The target is chorismate mutase, an enzyme of aromatic amino acid biosynthesis.

Target sequence: MPDDIGVISMVTKAVRGAIKVEDNRAMLIQEASIRLMKELITRNSIAEMDVVSIIFSITKDLTRLNPATSLRSIGFHEIPLFCVQEAFIEGQHSRIIRVLLTFNADEEKTPQPVYLNGAEILRPDLTA

The binder is a nanobody, and both chains are numbered sequentially.

Starting nanobody: QVQLQESGGGLVQAGGSLRLSCAASGSISNALALDWDRQAPGKQRELVATIYKNGDTSYADSVKGRFTISRDNAKNTVYLQMNSLKPEDTAVYYCNAFEKDPGGRFRTYWGQGTQVTVSS

Folding the sequences together gives this model.
């Protein structure tokens, strides 16, 4: 049922995720980006029309492809996509794609974060 | 609601070939990505090959040059041609579709898997 004041029944939520990329190669960055996004969307039952924005960050050792370009190339045309370089901090984990997905959802929705392929070490509290 | 069914697995000697098929109960022409994954006993599921909506393909390093993914949209089928098979290729192979349905929802579908066993 459409609701012309849907802000009251829908609220803005955010969910985070990350994936470690095996090597700095365009094909692997594309695979990782799409897998991470697929898992976030599926686990949270997100519809395209409810997505407000997707912001990626990549560590500076990932240089061969932009994750946002990866998503646009397969059909993510209607969603605002942005990618930044993660600030370099000595001792940080290498070859990480992070994402912040902002979306509208039912107030009762509990966003489900996704950490894949070794990125689980970023949130040991979620995987312990 | 799309259902996926793999077939074509079996026992094969090292160096042999198999062709896996994944038949979909509905159209796959709108799938953003179609994957083959595999899972060997005691190991995590790993991505083997992907074909994207734009036609690009990608492969795990362990299978590159030996495996070929393809799709036939008219038959709603995804294929994995596996050549020069090695014992390390022994696993259950799953197909997966990631799509946007007509209502704008993203959906992921998994098949039930087909066993591939490569004897030395």
């Amino acid at each position: 049922m459409p609701d012309d004041i849907g802000v009251i029944s829908m609220v803005t939520k955010a969910v985070r995720g990350a994936i470690k990329v095996e090597d700095n190669r365009a094909m692997l960055i594309q695979e990782a980006s799409i897998r991470l996004m697929k898992e976030l969307i599926t686990r949270n039952s997100i519809a395209e029309m409810d997505v407000v924005s997707i912001i990626f960050s990549i560590t500076k050792d990932l240089t061969r492809l932009n994750p946002a370009t990866s998503l646009r190339s397969i059909g993510f045309h209607e969603i605002p996509l942005f990618c930044v370089q993660e600030a370099f901090i000595e001792g940080q984990h290498s070859r990480i794609i992070r994402v912040l997905l902002t979306f509208n959802a039912d107030e009762e929705k509990t966003p489900q974060p996704v950490y894949l392929n070794g990125a689980e070490i970023l949130r040991p509290d979620l995987t312990a | 609601q799309v259902q996926l069914q793999e077939s074509g697995g079996g026992l094969v000697q090292a160096g042999g070939s198999l062709r896996l098929s994944c038949a979909a109960s509905g159209s796959i022409s709108n799938a953003l990505a179609l994957d083959w994954d595999r899972q060997a006993p005691g190991k995590q599921r790993e991505l083997v090959a992907t074909i994207y909506k734009n036609g690009d393909t990608s492969y795990a390093d362990s299978v590159k040059g030996r495996f070929t993914i393809s799709r036939d949209n008219a038959k709603n089928t995804v294929y994995l041609q596996m050549n020069s098979l090695k014992p390390e290729d022994t696993a259950v192979y799953y197909c997966n579709a990631f799509e946007k349905d007509p209502g704008g929802r993203f959906r992921t579908y998994w098949g039930q898997g087909t066993q591939v066993t490569v004897s030395s």

The site includes the target's helical residues E31, I34, K38, I41, S73 and I74, and loop residues S45 to A47 and F76. All structures and binding outcomes here come from computation, not from experiment.

## Trial 1

Q: What does K53→L/S58→Y do in CDR2?

A: Predicted affinity is much higher, and this becomes the working design. L53 packs against target I74, which the lysine only grazed, while binder N54 settles against target S73. Y58 keeps the serine's contact with target E31 but loses M27. Leucine plausibly suits the nonpolar I74, though either swap could drive the gain.

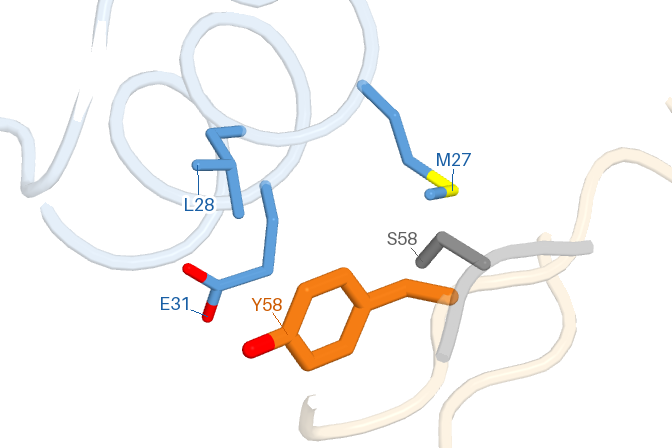
S58→Y near target M27, L28 and E31, with the old side chain gray, the new one orange and target residues blue. Throughout, dashed lines are the polar contacts of just the one model drawn; only those that persist from model to model count as bonds in the text.

## Trial 2

Q: How does F106→G/T108→N fare in CDR3?

A: Computed binding goes down sharply, with no reliable placement of the nanobody. F106 lay against target I41, A47, E48 and F76, and T108 hydrogen-bonded to target T42. Glycine probably leaves that largely hydrophobic patch unfilled.

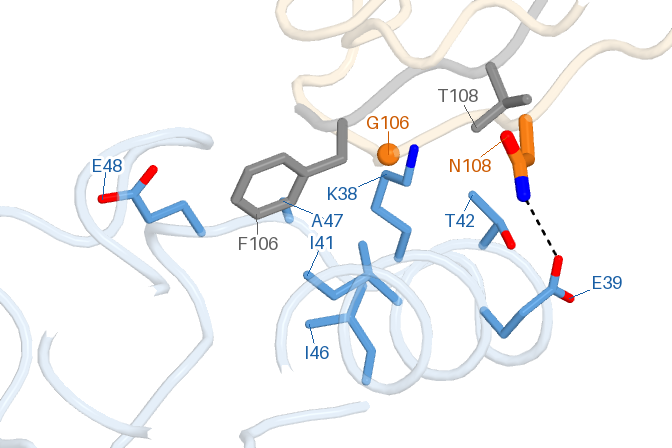
F106→G/T108→N near target I41, T42, A47 and E48.

## Trial 3

Q: What happens with Y52→Q/F106→M?

A: The pair is predicted to be strongly deleterious, and the binding mode becomes uncertain. Y52 in CDR2 covered target I34 and I74, which polar glutamine may suit poorly. Methionine keeps CDR3 position 106 hydrophobic but lacks the ring's broad face.

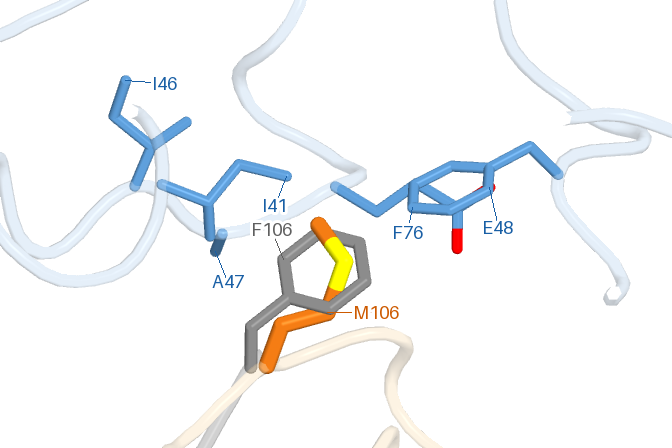
F106→M near target I41, A47 and F76.

## Trial 4

Q: What comes of L53→W/N54→Y in CDR2?

A: Predicted affinity is far lower, and no dependable pose emerges. L53 rested on target I74, while N54 hydrogen-bonded to target S73, including its backbone. The larger rings may crowd this close approach.

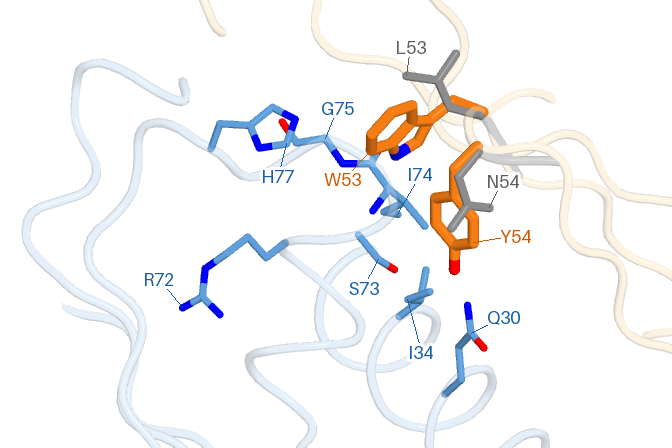
L53→W/N54→Y overlaid on the earlier design's pose, near target S73 and I74.

## Trial 5

Q: How does CDR3 respond to K100→E/F106→L?

A: Computed binding drops steeply, leaving the complex poorly defined. K100 formed a salt bridge with target E48, which glutamate would be expected to repel. Leucine also offers target I41 and F76 less surface than the ring did.

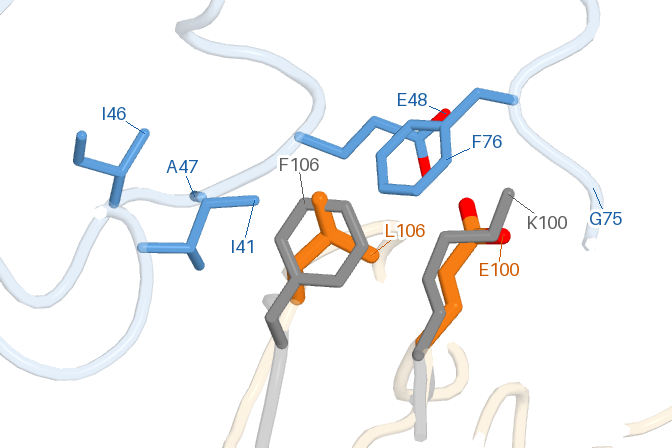
K100→E/F106→L near target I41, E48 and F76.

## Trial 6

Q: What is the effect of N96→W/R105→W in CDR3?

A: These swaps are predicted to be highly deleterious, and the docking is unresolved. N96 hydrogen-bonded to target K38, whereas R105 only brushed target A47. Tryptophan cannot accept a hydrogen bond as asparagine does, and may be too bulky at either position.

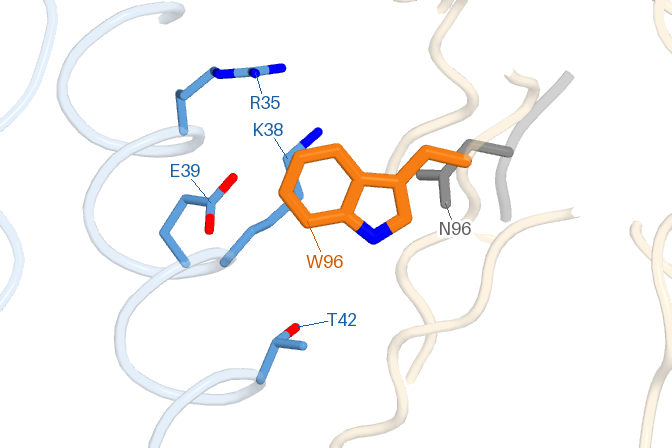
N96→W near target K38, E39 and T42.

## Trial 7

Q: What does L32→F/F98→I/F106→L bring?

A: Predicted affinity falls a long way, with no trustworthy pose. L32 in CDR1 touched target I74 and F76; in CDR3, F98 met target K38 and I41, and F106 covered the patch around I41 and F76. Every swap stays hydrophobic, suggesting that shape matters too.

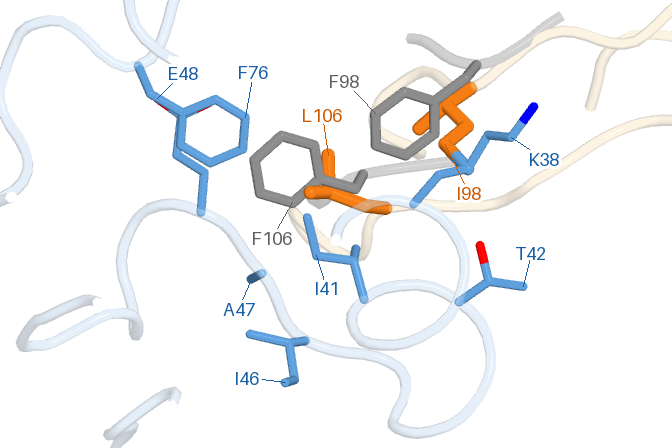
F98→I/F106→L near target K38, I41 and F76.

## Trial 8

Q: How does D35→G/G104→Y turn out?

A: Computed binding goes down heavily, and the nanobody's position is uncertain. Glycine cannot make the salt bridge that D35 in CDR1 formed with target K38. In CDR3, G104 shared a backbone hydrogen bond with target E48, which may require a conformation that tyrosine disfavors.

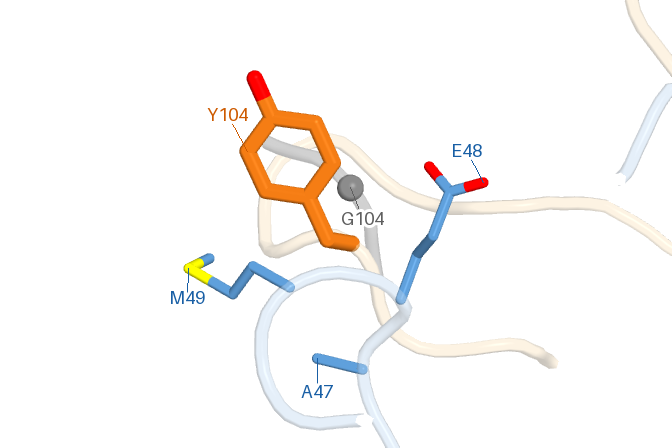
G104→Y overlaid on the earlier design's pose, near target A47, E48 and M49.

## Trial 9

Q: What follows from R105→I/F106→W in CDR3?

A: Predicted affinity is higher, and both swaps join the working design. I105 packs on target A47, which arginine hardly reached. W106 keeps the phenylalanine's partners and adds target I46, V51 and I79. Fuller hydrophobic burial seems to outweigh losing the hydrogen bonds from binder N96 and T108 and the contact between binder F98 and target I41.

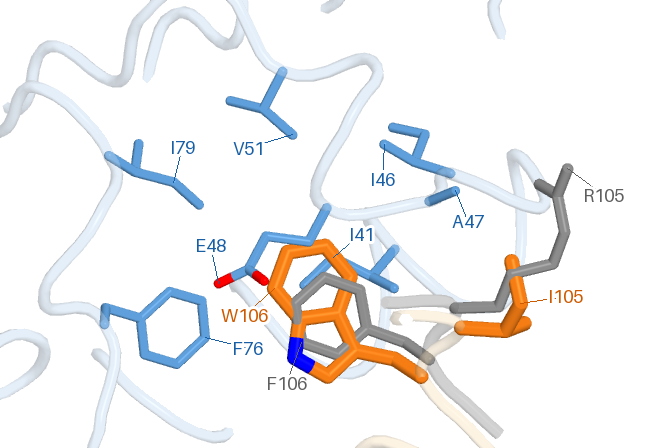
R105→I/F106→W near target I41, I46, A47, V51, F76 and I79.

## Trial 10

Q: What does F98→R/W106→K do in CDR3?

A: The change is predicted to be severely deleterious, with no clear binding mode. F98 leaned on target K38, where arginine would bring like charges together. Lysine would put a charge into the hydrophobic patch that W106 filled. Either could be costly.

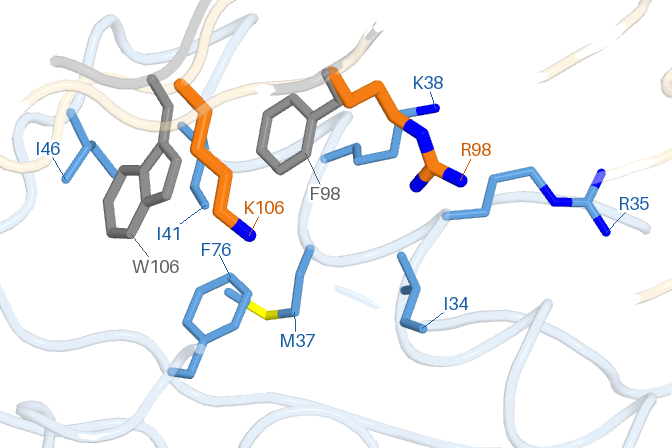
F98→R/W106→K overlaid on the earlier design's pose, near target K38, I41, I46 and F76.

## Trial 11

Q: How does L32→D/Y59→T/K100→Y compare?

A: Computed binding is much weaker, and the model cannot settle on a pose. Aspartate brings charge to where L32 in CDR1 met target F76, and tyrosine cannot replace the salt bridge from K100 in CDR3 to target E48. Y59 in CDR2 had no consistent target contact, so its part is unclear.

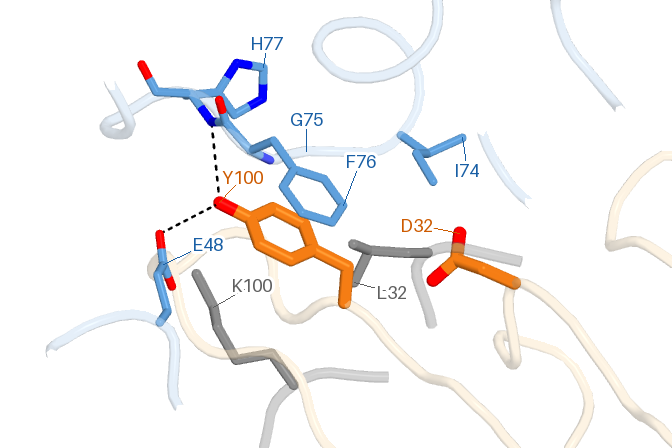
L32→D/K100→Y near target E48, I74 and F76.

## Trial 12

Q: What results from L32→A/Y58→M?

A: Predicted affinity is far lower. A32 in CDR1 touches target I74 instead of F76, and M58 in CDR2 adds target M27 alongside E31. Binder N96 and T108 gain contacts with target K38, but framework D61 loses its salt bridge to target R25, and binder W106 lets go of target I46 and A47. The nanobody may have shifted, loosening its hold at both places.

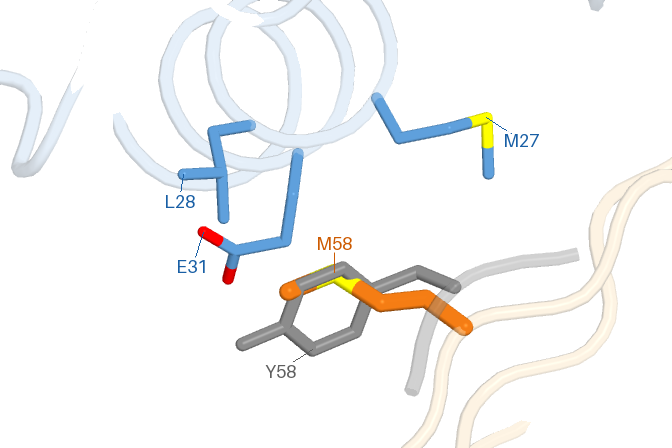
Y58→M near target M27, L28 and E31.

## Trial 13

Q: What do A33→T/T57→I/F98→V change?

A: Together they are predicted to be beneficial, and all enter the working design. Unlike alanine, T33 in CDR1 packs against and hydrogen-bonds to target K38, which V98 in CDR3 still touches. I57 in CDR2 loses a faint contact with target M27. Binder Y52 now packs on target S73, and L53 and N54 bond to it backbone to backbone, although N54 gives up another hydrogen bond there and binder W106 loses target I79. The new bonds may explain the gain, but no swap is isolated.

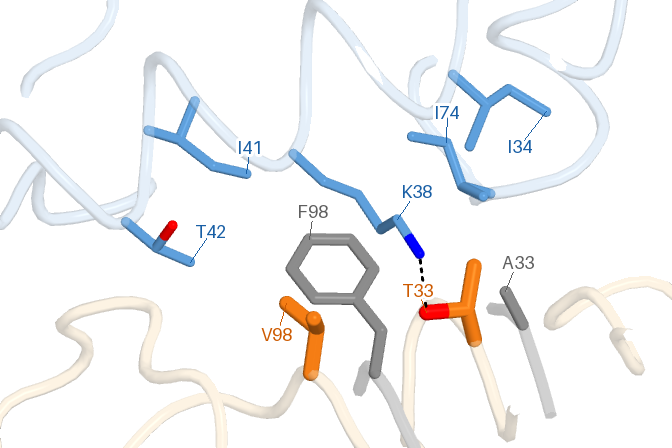
A33→T/F98→V near target I34, K38 and I41.

## Trial 14

Q: Where does I105→D/W106→F in CDR3 lead?

A: Computed binding goes down markedly, with no convincing pose. I105 packed on target S45 and A47, while W106 filled the hydrophobic patch and made a backbone hydrogen bond with target I46. Phenylalanine supported a pose in earlier designs, so aspartate may be the larger problem, perhaps because target E48 is nearby.

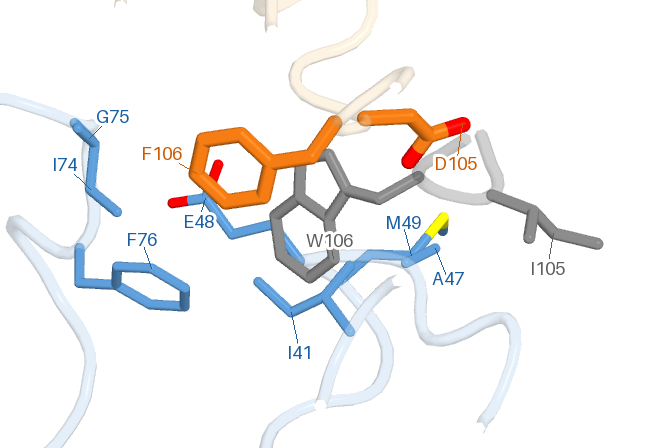
I105→D/W106→F near target I41, A47, E48 and F76.

## Trial 15

Q: What about Y58→I/G104→E?

A: Predicted affinity is much lower, and the arrangement of the complex is in doubt. Isoleucine replaces the CDR2 ring that lay against target E31. Glutamate adds bulk and like charge where G104 in CDR3 bonded to the backbone of target E48. As with tyrosine, any side chain here may be awkward.

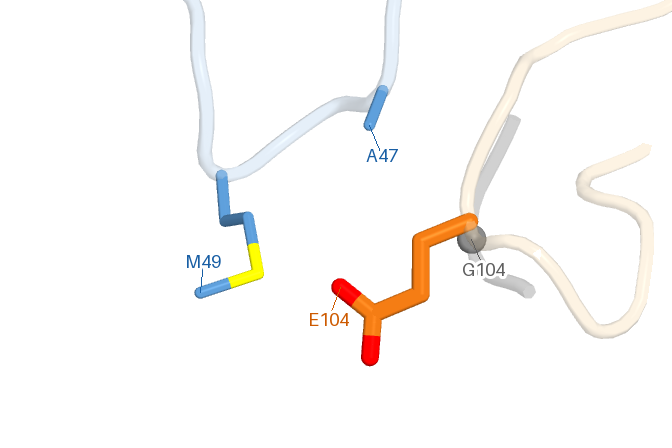
G104→E overlaid on the earlier design's pose, near target A47 and M49.

## What the target wants

The best design comes from trial 13 and carries A33→T/K53→L/T57→I/S58→Y/F98→V/R105→I/F106→W. Its modelled interface is confident, and its predicted affinity is much higher than at the start.

Final nanobody: QVQLQESGGGLVQAGGSLRLSCAASGSISNALTLDWDRQAPGKQRELVATIYLNGDIYYADSVKGRFTISRDNAKNTVYLQMNSLKPEDTAVYYCNAVEKDPGGIWRTYWGQGTQVTVSS

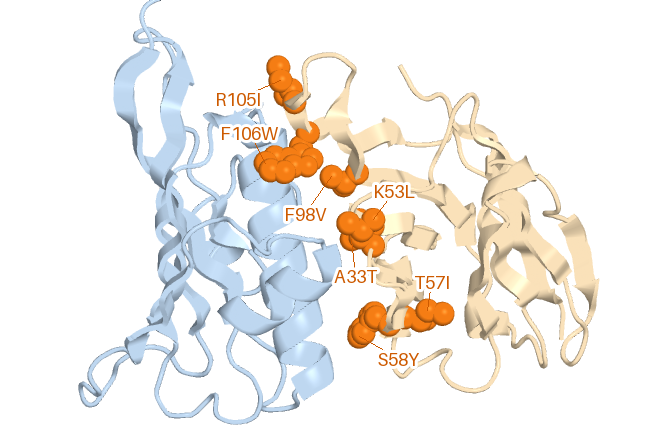
The final complex, with the target pale blue, the binder pale orange and side chains that differ from the start as orange spheres.

Because the swaps came in groups, preferences at single positions are inferences. The predictions favor a large aromatic at binder position 106, best represented by tryptophan, against target I41, I46, V51 and F76, with hydrophobic I105 beside it. They favor leucines at binder 32 and 53 around target I74, and tyrosines at 52 and 58 against target I34 and E31.

Among polar contacts, they favor binder D35 and T33 at target K38, with nonpolar V98 alongside; binder K100 and G104 at target E48; binder N54 at target S73; and framework D61 opposite target R25.

They disfavor small, aliphatic or charged residues at binder 106, negative charge at 32, 100 or 105, positive charge at 98, and added bulk at 54, 96 or 104.